# Mutating a nanobody against a sigma factor domain

The target was the RNA polymerase sigma factor 70 region 4 type 2 domain-containing protein from Micromonospora globispora.

Target sequence: MTYEEALDLLPVRYAQALHLRRLGCDEQAIAAELAVEPAAVGPMLQLAEAKLARLLAEPAEVAPSEGRGLQSPPEV

Starting nanobody, numbered sequentially along the chain: EVQLVESGGGLVQAGGSLRLFCAASGFTSGDDSRAWLRQAPGKRREWVALINPGGRTSYADSVKDRFTISRDNAKNTVSLQMNSLKPEDTAIYFCARLLGTEPPLWGQGTQVTVSS

Folding the sequences together gives this model.
Amino acid sequence: MTYEEALDLLPVRYAQALHLRRLGCDEQAIAAELAVEPAAVGPMLQLAEAKLARLLAEPAEVAPSEGRGLQSPPEV
Amino acid sequence: EVQLVESGGGLVQAGGSLRLFCAASGFTSGDDSRAWLRQAPGKRREWVALINPGGRTSYADSVKDRFTISRDNAKNTVSLQMNSLKPEDTAIYFCARLLGTEPPLWGQGTQVTVSS
Repeated sequence: MTYEEALDLLPVRYAQALHLRRLGCDEQAIAAELAVEPAAVGPMLQLAEAKLARLLAEPAEVAPSEGRGLQSPPEV
Repeated sequence: EVQLVESGGGLVQAGGSLRLFCAASGFTSGDDSRAWLRQAPGKRREWVALINPGGRTSYADSVKDRFTISRDNAKNTVSLQMNSLKPEDTAIYFCARLLGTEPPLWGQGTQVTVSS
């Protein structure tokens, strides 16, 4: 899975935080844009980066064929 | 190497519309994310809009419902339609390209001035 595809699988706020960081926005700017406390931005980015790294490390491993519950119907 | 060149900036009256373009030179790429940011005098650079490779868009709250980002992968261009412009939209507008872990690529910026 590509980097941009992995970002699209994250919750919107986490993906947005990473995009803003990639664009050079500092934590204060990210906090203002996402309407969160500046102190929350670091933990949000850490979680977002960890989720992203995990997705990128699983290139073709196992679709969760058995656990199809939460991901199957993203929106209709 | 890819260069980004913004165009379409200028002076517009409040309530008016303006369309910015960001052209990439070199080659066409559909695997990137593109963004617009802006910087007003005396303020820090702020994000405006982003579009991912699949066409999913996101916007800063201050411009939501007034600005529309779009991309044309065949022409390797990104545009920003700006409607209902306000004096606070006055800024230098920059486009950016995000691809994987590469450093972001920036344009030189285009000035947008909205008169009251």

All structures here, and all judgments of whether binding rose, fell or held steady, were computed rather than measured.

## CDR2 and CDR3

The first mutant changed P to F at position 53, S to Y at position 58 and L to W at position 99. In CDR2, P53 had rested against the target's E4 and S58 had grazed its Q16, while L99 in CDR3 had brushed its E4 and R22. Together, the mutations were expected to raise affinity, and this mutant became the parent sequence.

F53 spread over the target's E4, E5 and D8, and Y58 covered its V12, Q16 and H19. W99 stayed peripheral, and the binder's W106 lost contact with target L23. The two CDR2 rings probably helped by burying more helix surface, though this mutant alone could not apportion the credit.

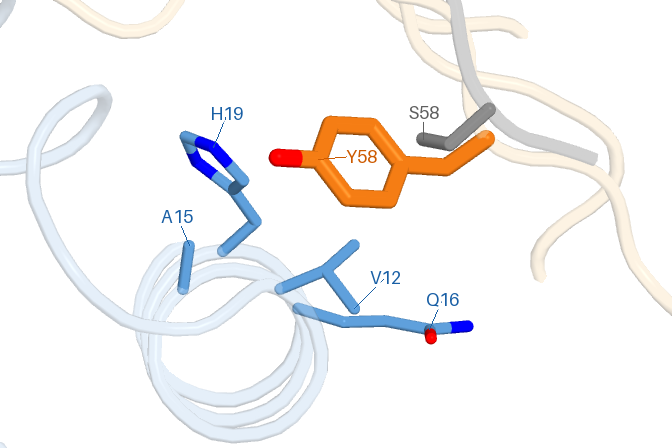
S to Y at position 58 beside target V12, A15, Q16 and H19, with the old side chain gray, the new one orange and the target's residues blue. In every panel, a dashed line is a polar contact in that particular model; some don't hold up in repeat predictions, and the text doesn't count them.

Next came D to Q at position 32, F to D at position 53 and G to D at position 100. D32 had skimmed the target's E4, F53 had covered its E4, E5 and D8, and the backbone of G100 had hydrogen-bonded to its E4 and R22. In the prediction, the changes seemed to hurt badly. No reliable binding pose emerged. Both new aspartates would have faced acidic target residues, making repulsion a plausible cause.

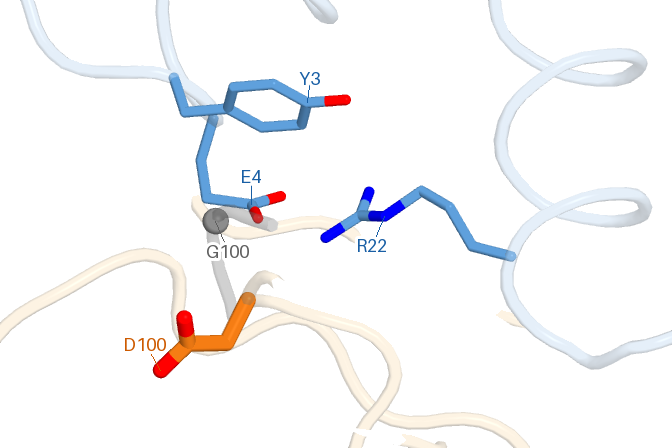
G to D at position 100, overlaid on the parent's pose near target Y3, E4 and R22.

Another mutant combined N to H at position 52, T to I at position 101 and P to D at position 104. N52 had hydrogen-bonded to the target's D8, T101 had leaned on its Y3, and P104 had lightly touched its R22 and L23. The mutant was predicted to bind far less strongly than the parent sequence. It could not be placed on the target with confidence, and any of the three mutations could have been responsible.

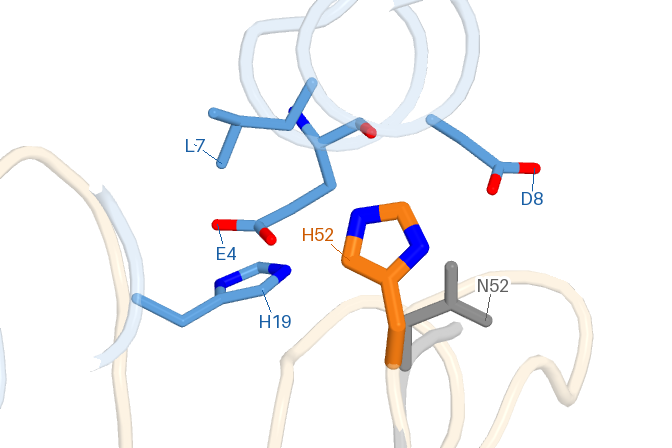
N to H at position 52, overlaid on the parent's pose near target E4, L7, D8 and H19.

The binder was then changed by N to S at position 52, the partner of target D8, and P to I at position 104, on the fringe of target R22 and L23. What followed was a large predicted impairment. The pose was again uncertain, leaving no contacts to separate the two mutations.

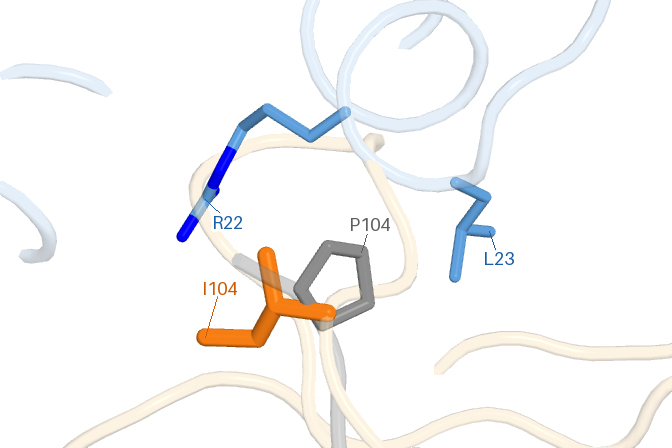
P to I at position 104, from the double mutant, overlaid on the parent's pose near target R22 and L23.

P to I at position 104 was also tried alone, replacing only that light contact with the target's R22 and L23. The computed verdict was a severely impaired binder, with no dependable pose. This mutation was therefore enough to account for the previous result. Since the proline touched so little, its value may have lain in its rigid ring holding CDR3 in shape.

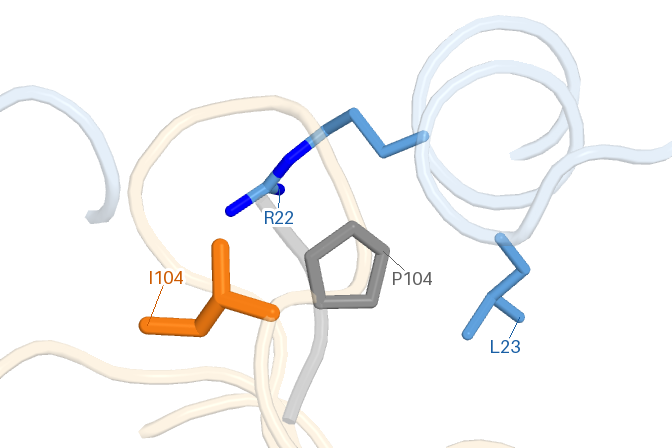
P to I at position 104 alone, overlaid on the parent's pose near target R22 and L23.

The next mutant carried R to S at position 56, L to V at position 98 and P to R at position 104. R56 had formed a salt bridge with the target's D8, and L98 had nestled against its R22 and L23, which P104 grazed. The modelled effect on binding was a large reduction, and no convincing pose was found. Losing the proline may again have sufficed, although shortening the other two side chains could have contributed.

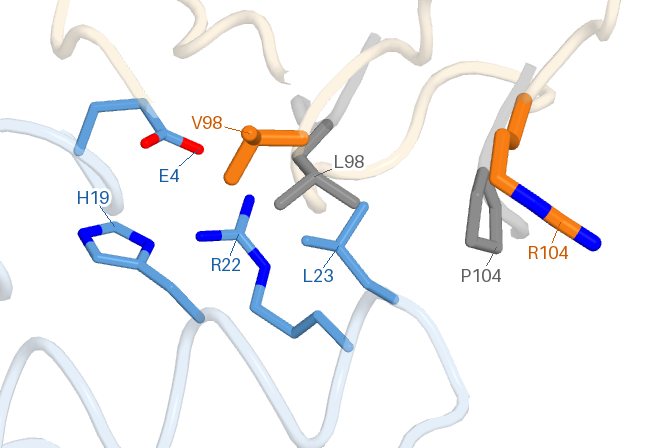
L to V at position 98 and P to R at position 104, overlaid on the parent's pose near target E4, H19, R22 and L23.

## The rim of the interface

G to N at position 30 was paired with Y to M at position 59. G30, in CDR1, had made no consistent contact, and Y59 had only brushed the target's Q16. The pair was expected to raise affinity, and both mutations entered the parent sequence. N30 remained out of steady contact, M59 grazed the target's E33, and the binder's G100 lost its hydrogen bond to target E4. These contacts did not explain the gain.

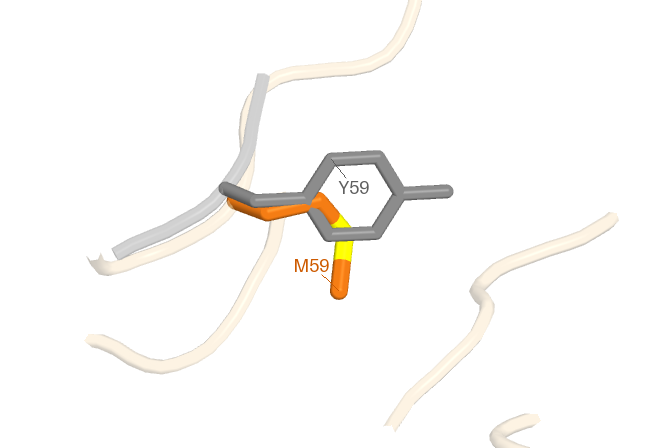
Y to M at position 59, with no target residue close enough to be drawn.

## Around the target's first helix

N to S at position 52 was then made by itself, at the residue that hydrogen-bonded to the target's D8. In the prediction, the change seemed to help, and it was carried into the parent sequence.

S52 kept the hydrogen bond, and the backbone of the binder's G54 added another to D8. The binder's R56 traded its salt bridge for packing against D8 and a hydrogen bond to that residue's backbone, while F53 lost its D8 contact. The shorter serine probably let CDR2 settle more closely around the aspartate. Its earlier pairing with the mutation at position 104 had given no sign of this benefit.

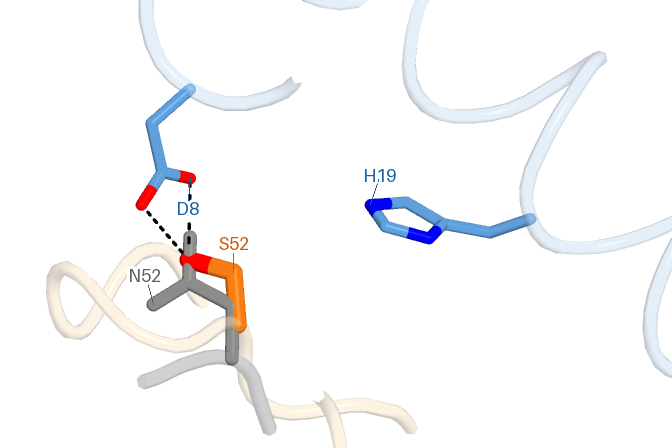
N to S at position 52 beside target D8 and H19.

The following mutant had F to P at position 53 and T to P at position 101. F53 had lain across the target's E4 and E5, and T101 against its Y3. The mutant was predicted to bind less strongly than the parent sequence. P101 still met Y3, and the binder's Y58 picked up target A15, but P53 reached only E4. The smaller footprint at position 53 was a likely cause.

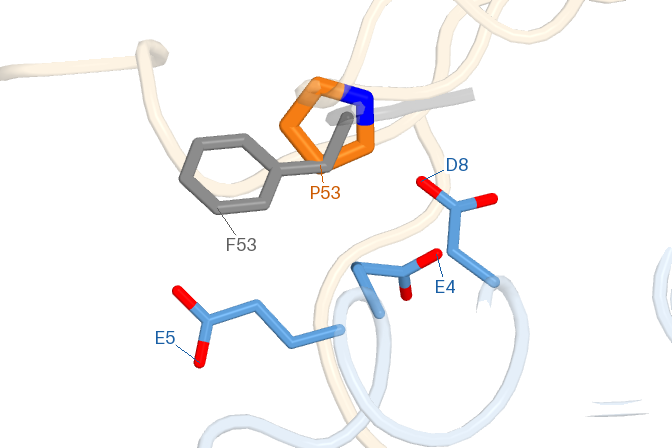
F to P at position 53 beside target E4, E5 and D8.

The binder was next changed by A to I at position 96, which had skimmed the target's L23, and T to R at position 101, which had rested on its Y3. A large predicted loss of binding followed, and the nanobody adopted a different pose. I96 still grazed L23, but R101 now hydrogen-bonded to the backbone of target L7, D8 and L10, touched V12, and bonded to H19 through its own backbone. These contacts came with a rearranged interface, perhaps because the bulkier side chains did not fit the original one.

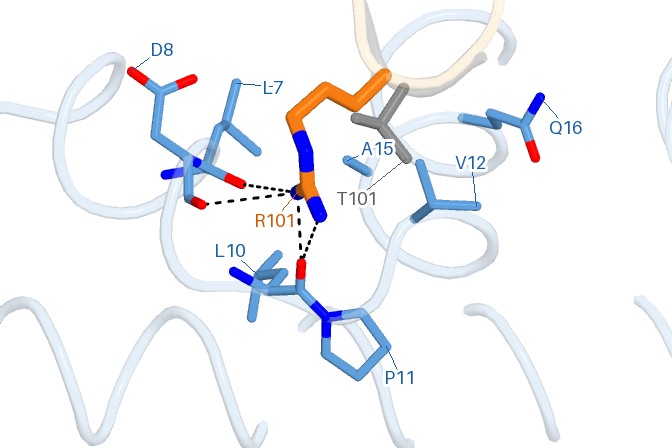
T to R at position 101, with the old binder overlaid on the new pose, near target L7, D8, L10 and V12.

## CDR2 across the target's D8, V12 and H19

F to P at position 53 was combined with Y to A at position 58. The two rings had covered the target's E4 and E5, and its V12, Q16 and H19, respectively. The computed verdict was a much poorer binder. P53 held only E4, and A58 scarcely reached Q16. The binder's W47 gained contact with target Q16, and its R56 bonded to target L7's backbone and regained the D8 salt bridge. These gains apparently could not replace the surface that both rings had buried.

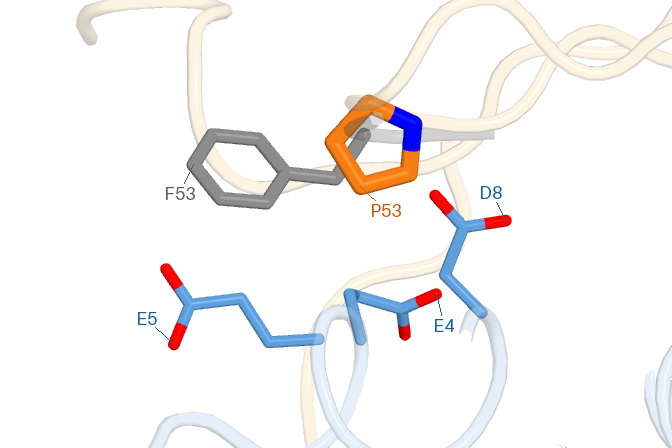
F to P at position 53, from the mutant with A58, beside target E4, E5 and D8.

Three CDR2 mutations came together next: G to K at position 54, R to W at position 56 and Y to R at position 58. G54 had made a backbone hydrogen bond to the target's D8. R56 had bonded to the backbone of target D8 and L10 while lying against D8 and V12, and Y58 had covered target V12, Q16 and H19. The modelled effect on binding was a steep reduction.

K54 merely packed against D8, W56 kept only V12, and R58 no longer reached H19. The binder's L98 and W106 picked up target H19 and L23, respectively, but the lost hydrogen bonds probably mattered more. Adding lysine beside an acidic residue did not guarantee a salt bridge.

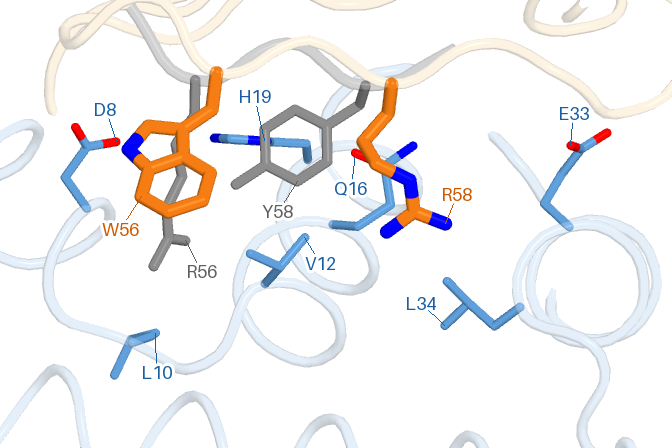
R to W at position 56 and Y to R at position 58 near target D8, L10, V12, Q16 and H19.

Another mutant made D to E at position 31, D to I at position 32 and R to F at position 56. Both aspartates had grazed the target's E4, with D31 also near its T2, while R56 had supplied the hydrogen bonds to the target's backbone. The combination was expected to lower affinity. E31 settled against T2, I32 remained marginal, and F56 touched only D8. Phenylalanine cannot donate arginine's hydrogen bonds, a plausible explanation, although the CDR1 mutations were not tested separately.

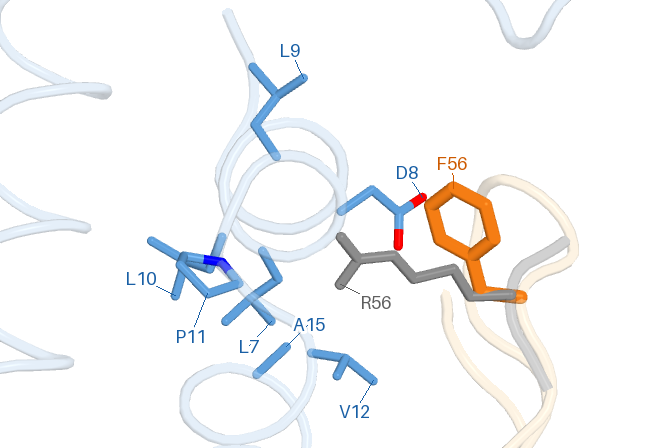
R to F at position 56 near target L7, D8, L10 and V12.

F to P at position 53 and T to P at position 101 returned, joined by M to Y at position 59. The old residues had contacted the target's E4 and E5, its Y3 and, faintly, its E33. In the prediction, the changes seemed to hurt greatly. P53 kept only E4, P101 kept Y3, and Y59 brushed target Q16. The two prolines had cost less without Y59, which suggested that methionine was preferable there, for reasons its sparse contacts did not reveal.

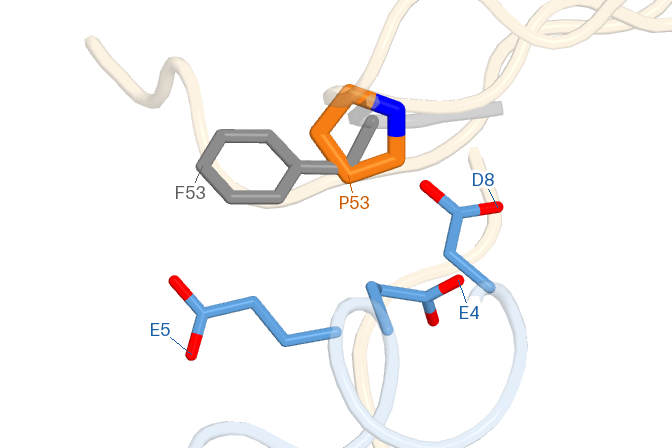
F to P at position 53, from the mutant with Y59 and P101, beside target E4, E5 and D8.

Y to W at position 58 enlarged the ring that lay over the target's V12, Q16 and H19. This mutant was predicted to bind about as strongly as the parent sequence, which stayed unchanged. W58 kept those contacts and added target A15. Elsewhere, the binder's R56 gained a bond to target L7's backbone, while its R44 lost a salt bridge to target D26. The patch appeared to accept either large aromatic residue.

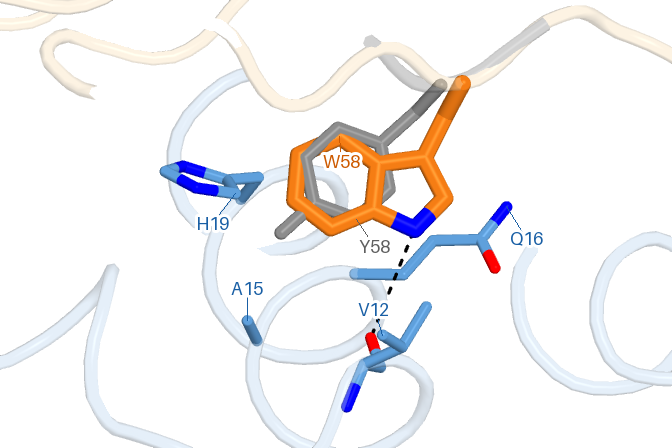
Y to W at position 58 beside target V12, A15, Q16 and H19.

The binder was also changed by F to P at position 53 alone, removing the ring from the target's E4 and E5. What followed was a predicted impairment. P53 touched only E4, and although the binder's Y58 gained target A15, the lost coverage seemed to outweigh it. The drop resembled that of the double proline mutant, implying that P101 had added little harm. It was milder than the drop with A58, supporting a separate contribution from Y58.

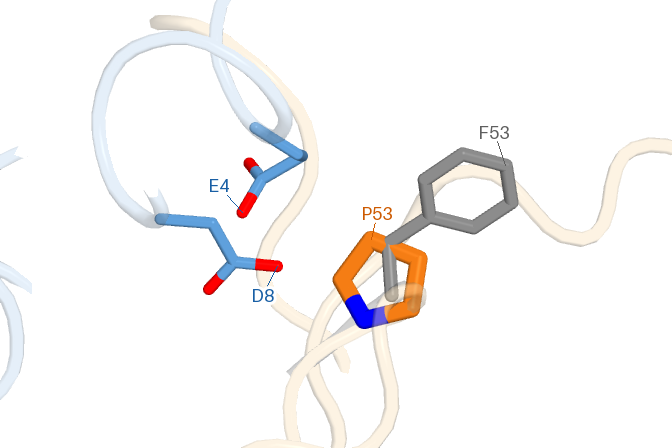
F to P at position 53 alone, with the old binder overlaid on the new pose, near target E4 and D8.

## What this target wants from a binder

The best design carried N30, S52, F53, Y58, M59 and W99. It was predicted to bind far better than the starting nanobody, with moderate confidence in the modelled interface.

Final sequence: EVQLVESGGGLVQAGGSLRLFCAASGFTSNDDSRAWLRQAPGKRREWVALISFGGRTYMADSVKDRFTISRDNAKNTVSLQMNSLKPEDTAIYFCARLWGTEPPLWGQGTQVTVSS

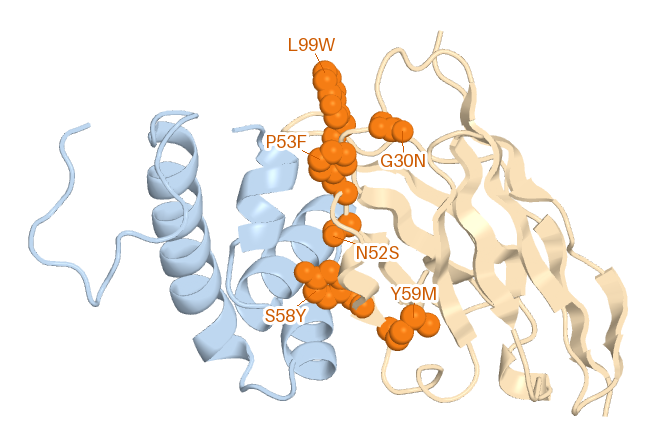
The final complex, with the target pale blue, the binder pale orange and the side chains that differ from the start as orange spheres.

The predictions favored aromatic coverage from CDR2: phenylalanine at position 53 over the target's E4 and E5, and tyrosine or tryptophan at position 58 over its V12, Q16 and H19. Around target D8, they favored a small hydrogen-bonding serine at position 52, supported by the backbone of G54 and by R56 reaching the target's backbone. Methionine at position 59 and proline at position 104 were preferred despite touching little.

The rest of the modelled interface rested on residues never mutated alone. The binder's A35, L37, W47 and L98 gathered hydrophobic side chains around target L23, and L50 met target H19. S33 and the backbone of G100 hydrogen-bonded to target E4, T101 leaned on target Y3, and R44 paired with target D26.

The predictions argued most directly against proline at position 53, a small side chain at position 58 and replacing P104. With less certainty, since these mutations came in groups, they also disfavored new acidic residues facing the target's E4, E5 and D8, aromatic replacements for R56, and extra bulk at positions 96 and 101.